Researcher: The target is a HicA family toxin of a type II toxin-antitoxin system, from Synergistota.

Target sequence: MSPTLPRLTGAEMIAFLKRCGFRRTRQRGSHVVMENDDGRVTVVPLHEGKTLGTGILKTILKSAGIAEDELRR

Starting nanobody, numbered sequentially along the chain: QVQLVESGGGSVQAGGSLRLSCVASGDDFVIFDAGWFRQAPGKEREGVAALDRSLGKTYYADSVKGRFTVSLDNAKNTVYLQMNSLKPEDTALYYCAAKFIDLSSDNPFGGKSYWGQGTQVTVSA

Here is the predicted structure of the unmutated complex.
């Protein structure tokens, strides 16, 4: 499995996670904690205008229990 | 620095119930995965229950299935172990262990595991 992941900012990732049922619950500095009603959790680094590195993007999704293909919707 | 603080232990008669709590302290830490372990005198420490937040799954030792339930309260950053139908063989020092997301770190998911000091559960016949 090797399709190219979309390039998202932290803000765009947060918006995507909200569409997946996550909400912001905490923030510490640039790190925004996102949690859903199923008890899943992830953290998004929010830096003005910066896109997330591919490694961090994958980790955010894995932590949230979201398949990478969901970003293409 | 993160700390795990267990509470809810005590003495109870067989057939009774207890609820253990494990609270993560510190504003920078979010519980990611957690488990309960126990050690009776003269025995090896054994896993009792665990939860994996990314898979949304819970796991139990065969000896406690159907009697114990692990859960997480996200708002309180607290892991619980509800223990029902307690038996004398459940007597042990119960430990919480957890892996954390560290919000102060450049690698928040670089997670170390931490252990609490334990809470004693004693079940009399």
């Amino acid at each position: 499995m090797s399709p190219t992941l979309p390039r998202l900012t932290g803000a765009e990732m947060i918006a995507f996670l909200k569409r997946c049922g996550f909400r912001r619950t905490r923030q510490r500095g640039s790190h925004v904690v996102m949690e859903n009603d199923d008890g899943r959790v992830t953290v998004v680094p929010l830096h003005e205008g910066k896109t997330l590195g591919t490694g961090i993007l994958k980790t955010i999704l894995k932590s949230a229990g979201i398949a990478e293909d969901e970003l293409r919707r | 620095q993160v700390q795990l603080v267990e509470s809810g232990g005590g003495s109870v008669q067989a057939g009774g119930s207890l609820r253990l709590s494990c609270v993560a302290s510190g504003d920078d830490f979010v519980i990611f995965d957690a488990g309960w372990f126990r050690q009776a005198p003269g025995k090896e420490r054994e896993g009792v229950a665990a939860l994996d937040r990314s898979l949304g799954k819970t796991y139990y030792a065969d000896s406690v299935k159907g009697r114990f339930t692990v859960s997480l309260d996200n708002a309180k950053n607290t892991v619980y172990l509800q223990m029902n139908s307690l038996k004398p063989e459940d007597t042990a020092l119960y430990y919480c262990a957890a892996k954390f997301i560290d919000l102060s770190s450049d690698n928040p998911f670089g997670g170390k595991s931490y252990w609490g000091q334990g809470t004693q559960v004693t079940v009399s016949a």

Modeller: Every structure and binding outcome here comes from a model, and none is a measurement.

Researcher: What does the first trial, leucine 103 to methionine in the binder's CDR3, do?

Modeller: It is predicted to impair binding. Leu103 lies against the target's Arg28, Val33 and Val43 and makes a backbone hydrogen bond to His31. With methionine, the model cannot place the binder reliably. The site may prefer a branched side chain to a more flexible one.

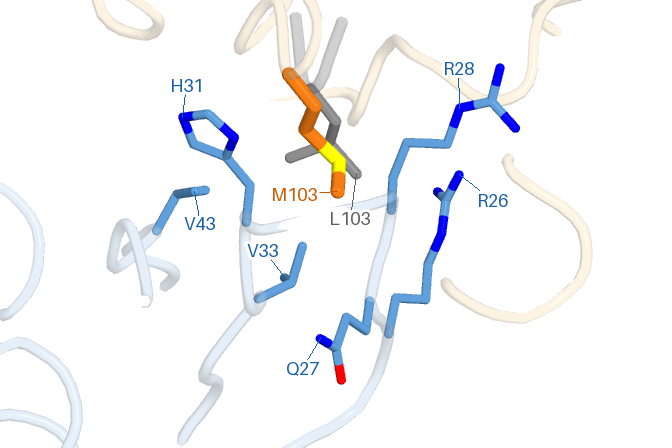
Leucine 103 to methionine near Arg28, His31, Val33 and Val43, with the old side chain gray, the new one orange and target residues blue. Throughout, dashed lines are the polar contacts of just the one model drawn; a bond that most other predictions lack is treated as absent in the text.

Researcher: And phenylalanine 32 to glutamine, in CDR1?

Modeller: That design is expected to be a stronger binder and becomes the parent. The ring rested on the target's Val41 and Ser63, whereas glutamine hydrogen-bonds to Ser63, plausibly a better match for a hydroxyl. The binder's Phe109 also gains the target's helical Ile56 and Ile60 while leaving Thr42, and the binder's Ile101 loses Val41.

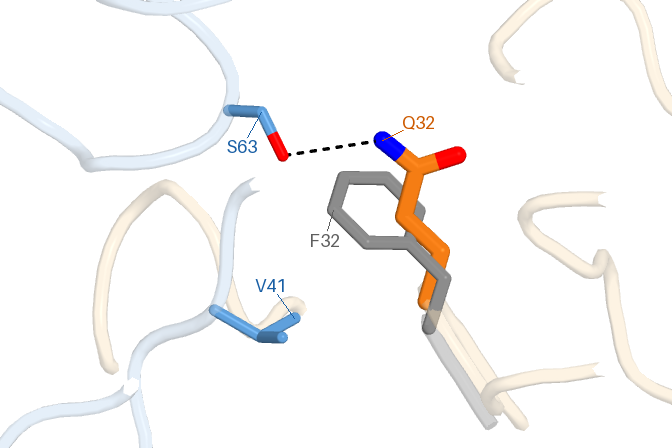
Phenylalanine 32 to glutamine, with the target's Val41 and Ser63.

Researcher: What about isoleucine 101 to tryptophan with leucine 103 to proline?

Modeller: The pair ranks far lower. Both original CDR3 residues touch the target's Val43, and the variant has no trustworthy bound position. Tryptophan may crowd the site, and proline restricts the backbone and lacks an amide hydrogen, but their effects cannot be separated.

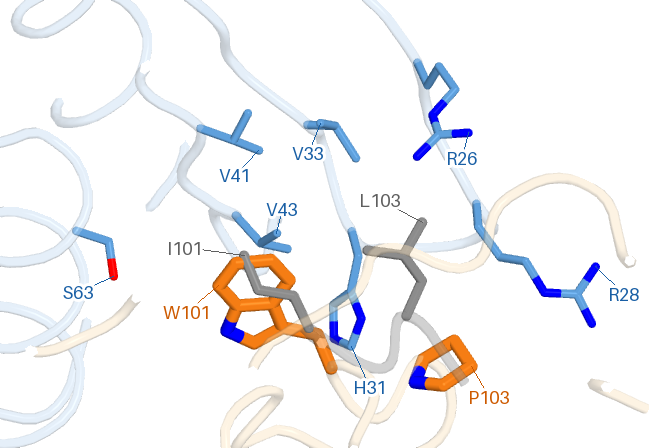
Isoleucine 101 to tryptophan and leucine 103 to proline, near the target's His31, Val33 and Val43.

Researcher: In CDR2, how do leucine 55 to glutamate and glycine 56 to alanine fare together?

Modeller: They are predicted to boost binding, and both join the parent. The old residues only grazed the target's Arg40. Now Glu55 and the neighbouring Ser54 make backbone hydrogen bonds to it, and Ala56 sits against the target's Asp38 and Arg40. The binder's Asn74 loses some contact with the target's Glu35. A closer fit probably explains the gain, though neither mutation can take the credit alone.

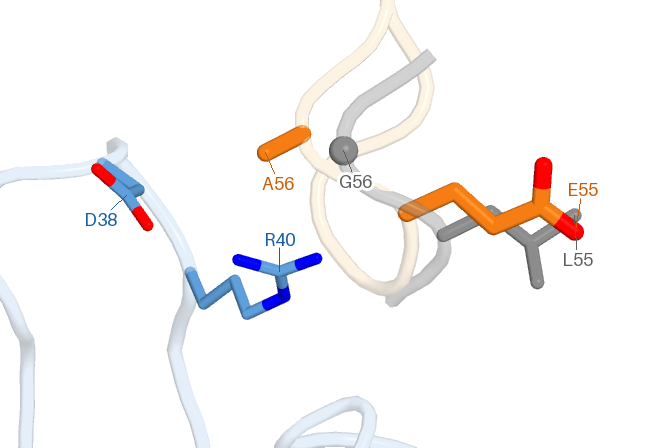
Leucine 55 to glutamate and glycine 56 to alanine, with the target's Asp38 and Arg40.

Researcher: What happens with proline 108 to valine, in CDR3?

Modeller: It ranks lower than the parent. Proline only brushes the target's His31, while valine presses against His31 and Val43. Added contact does not explain the loss; perhaps proline's rigidity helps shape the loop.

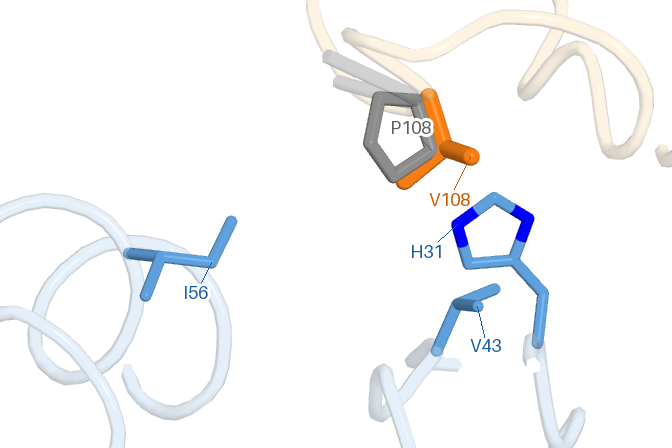
Proline 108 to valine, with the target's His31, Val43 and Ile56.

Researcher: And its neighbour, phenylalanine 109 to threonine?

Modeller: This is expected to be a much weaker binder. The ring spans the target's strand residue Val43 and helical Ile56, Thr59, Ile60 and Ser63. Threonine keeps no lasting contact, and is probably too small and polar for this largely hydrophobic patch.

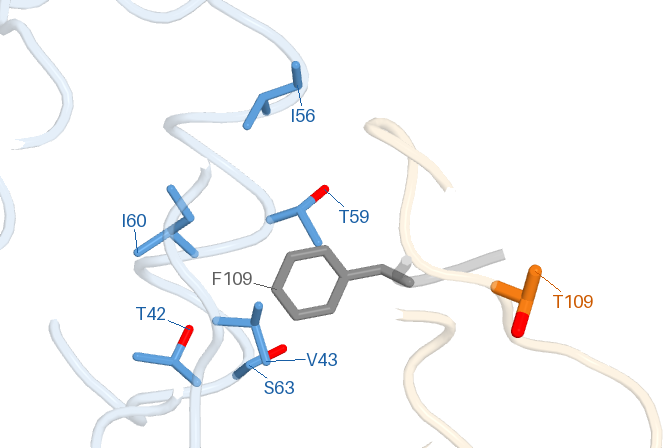
Phenylalanine 109 to threonine, with the target's Val43, Ile56, Thr59, Ile60 and Ser63.

Researcher: What does serine 105 to histidine do in that loop?

Modeller: It ranks about level with the parent, which stays. Serine scarcely reaches the target's His31. Histidine makes a backbone hydrogen bond to it and the binder's Pro108 settles against it, without evident benefit.

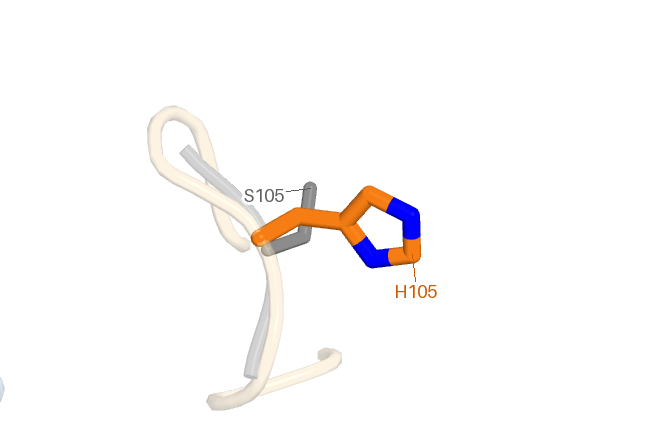
Serine 105 to histidine, with no target residue close enough to draw.

Researcher: How about aspartate 52 to isoleucine, in CDR2?

Modeller: The mutation is predicted to improve binding and is carried forward. Neither residue touches the target consistently, so contacts offer no explanation. Replacing a charge with a hydrophobic side chain might steady the binder's own loop.

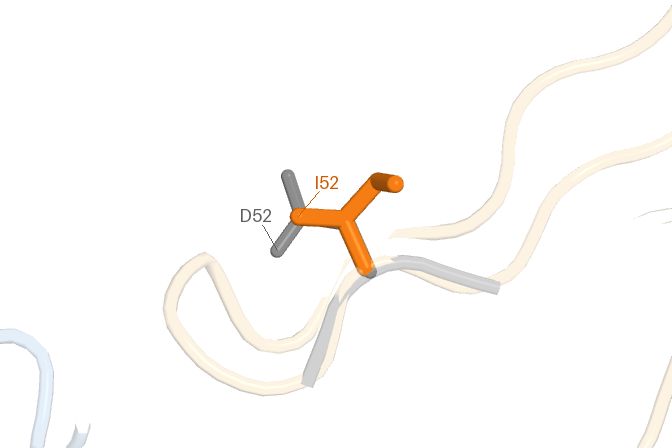
Aspartate 52 to isoleucine, with no target residue near enough to show.

Researcher: And arginine 53 to methionine in CDR2, with isoleucine 101 to phenylalanine?

Modeller: Together they are predicted to diminish binding sharply. Arg53 forms a salt bridge with the target's Glu35, hydrogen-bonds to the Gly39 backbone and lies on Val41. Methionine merely touches Gly39. Phe101 adds the target's Val41 to its Val43 contact, and the binder's Val30 and Pro108 gain packing. Losing arginine's polar bonds is a likely cause, but the new ring could contribute.

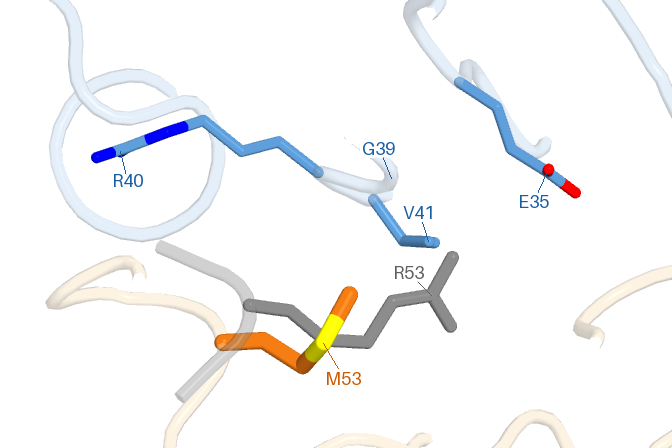
Arginine 53 to methionine, with the target's Glu35, Gly39 and Val41.

Researcher: What about isoleucine 101 to valine with proline 108 to valine?

Modeller: The combination ranks lower. Val101 still touches the target's Val43 and Val108 adds packing on His31 and Val43, but the binder's Phe109 loses the target's Ser63. The result fits the earlier loss with Val108 alone, without isolating Val101.

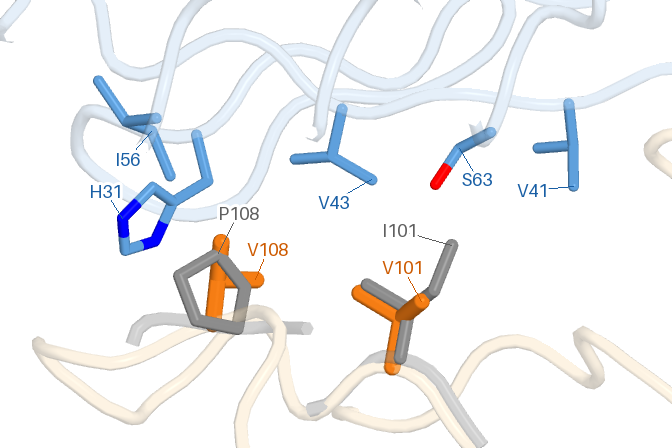
Isoleucine 101 to valine and proline 108 to valine, near the target's His31, Val41 and Val43.

Researcher: How does phenylalanine 109 to threonine fare now that the parent carries Ile52?

Modeller: It again ranks far lower. Of the target patch the ring covered, threonine reaches only Thr59. New contacts from the binder's Val30 and Ser105 apparently cannot compensate.

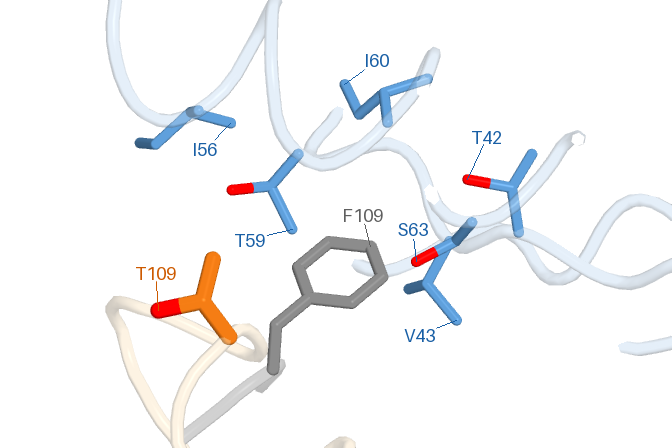
Phenylalanine 109 to threonine, with the target's Val43, Ile56, Thr59 and Ile60.

Researcher: And if phenylalanine 109 to threonine comes with serine 105 to aspartate?

Modeller: That is predicted to impair binding severely. Asp105 makes a backbone hydrogen bond to the target's His31 and CDR1 gains contacts, but Thr109 again touches only Thr59. Given the trials with threonine alone, the missing ring probably accounts for the drop.

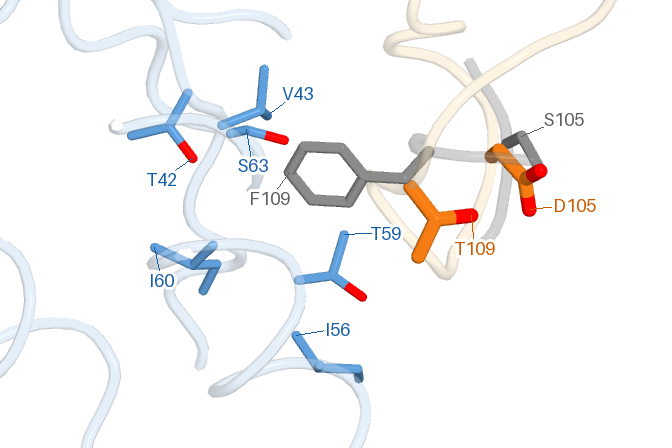
Serine 105 to aspartate and phenylalanine 109 to threonine, with the target's Val43, Ile56, Thr59 and Ile60.

Researcher: What does isoleucine 101 to valine do by itself?

Modeller: It is expected to give a weaker binder. Both residues touch the target's Val43, so the partner is unchanged. Valine is one carbon shorter and may fill the space less snugly.

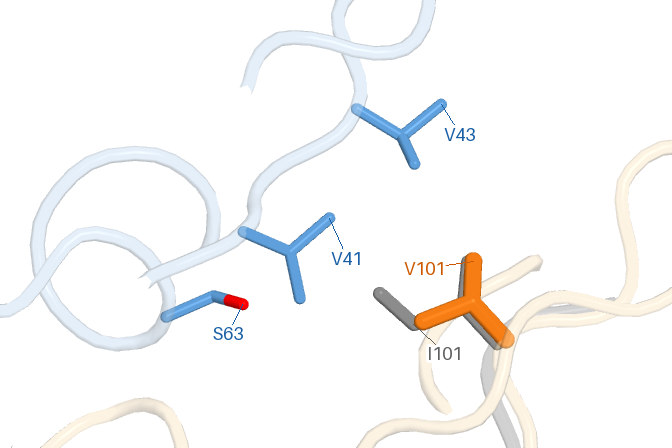
Isoleucine 101 to valine, with the target's Val41, Val43 and Ser63.

Researcher: And serine 105 to aspartate alone?

Modeller: Predicted binding is essentially unchanged, and the parent stays. Aspartate, like serine, only skims the target's His31, though the binder's Pro108 now rests on it. This position seems to tolerate varied polar side chains.

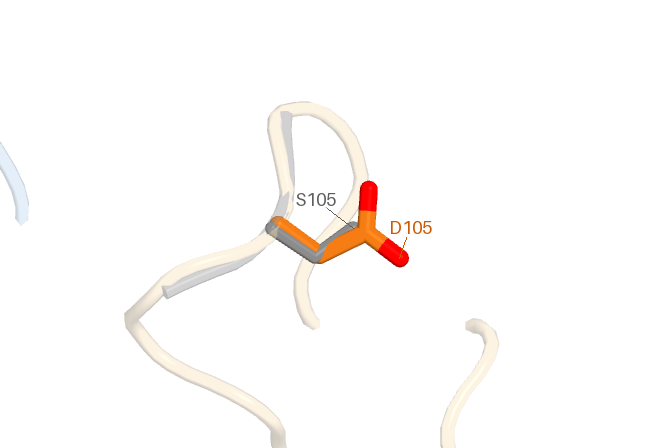
Serine 105 to aspartate, with no target residue within drawing distance.

Researcher: What about serine 54 to leucine, in CDR2?

Modeller: It is predicted to diminish binding greatly. Leucine keeps serine's backbone hydrogen bond to the target's Arg40 and its contact with Ser63, and adds Lys62. However, the binder's Phe109 leaves the target's Ile60 and picks up Thr42, while the binder's Ile101 and Pro108 gain contacts. The extra bulk may shift the binder against the helix, unseating the ring.

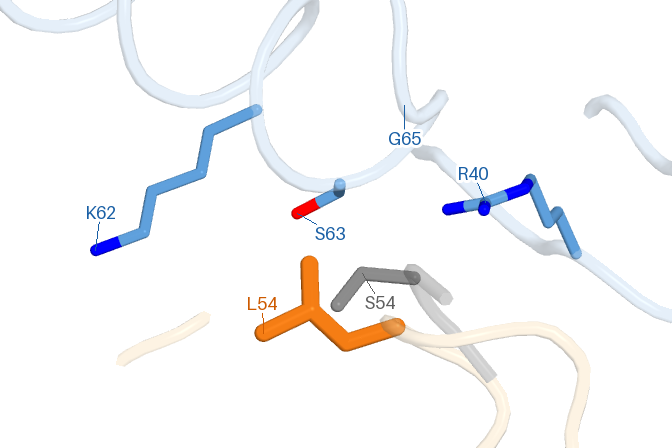
Serine 54 to leucine, with the target's Arg40, Lys62 and Ser63.

Researcher: How does serine 104 to aspartate do with proline 108 to valine?

Modeller: The pair ranks lower. Ser104 had no stable contact, whereas Asp104 forms a salt bridge with the target's Arg28, and Val108 lies more firmly on His31. Valine alone already ranked lower, so it may be responsible; aspartate's own effect is unknown.

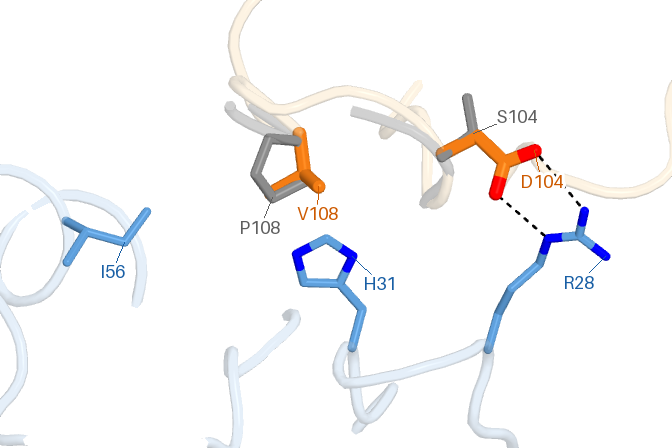
Serine 104 to aspartate and proline 108 to valine, with the target's Arg28 and His31.

Researcher: And aspartate 27 to tyrosine, in CDR1?

Modeller: It ranks about the same and is not kept. The backbone hydrogen bond from position 27 to the target's Arg26 disappears, and tyrosine finds no steady partner. The binder's Phe29 makes such a bond instead, which may offset the loss.

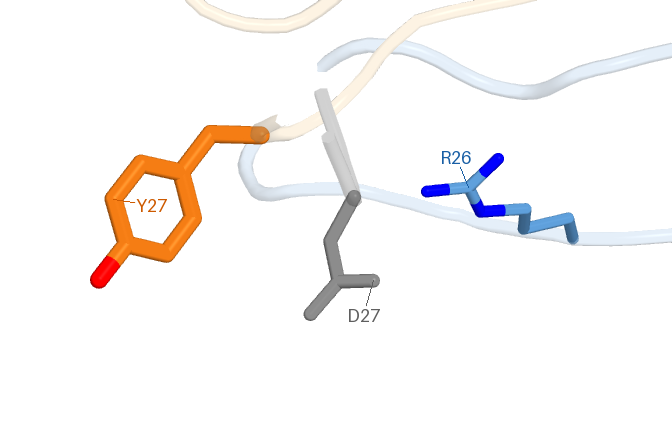
Aspartate 27 to tyrosine, with the target's Arg26.

Researcher: Which design is best overall?

Modeller: The one carrying Gln32, Ile52, Glu55 and Ala56. It ranks far higher than the start, with moderate confidence in its predicted interface, where Gln32's hydrogen bond to the target's Ser63 no longer appears.

Final sequence: QVQLVESGGGSVQAGGSLRLSCVASGDDFVIQDAGWFRQAPGKEREGVAALIRSEAKTYYADSVKGRFTVSLDNAKNTVYLQMNSLKPEDTALYYCAAKFIDLSSDNPFGGKSYWGQGTQVTVSA

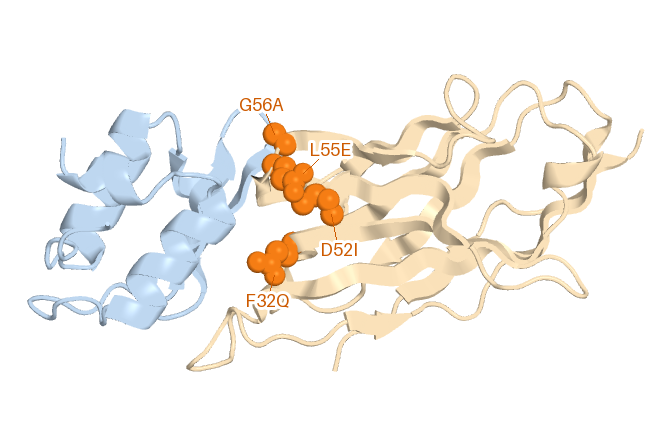
The final complex, with the target pale blue, the binder pale orange and side chains that differ from the start as orange spheres.

Researcher: What does this target want from a binder?

Modeller: The predictions favor hydrophobic CDR3 side chains around the target's Val43: a large ring at 109 that also reaches Ile56 and Ile60, leucine at 103 and isoleucine at 101, with proline retained at 108.

In CDR2, they favor a hydrophobic residue at 52, Arg53 paired with the target's Glu35, a small residue at 54, and Glu55 with Ala56 beside the target's Arg40. In CDR1, glutamine is preferred to phenylalanine at 32. The binder's Asp28 and Asn74 bond to the target's Arg28 and Glu35, but are never varied.

Positions 27 and 105 tolerate the changes tried. The predictions argue against shrinking 101 or 109, enlarging 54, or replacing Leu103 or Pro108, and against assuming that extra contacts make a better design.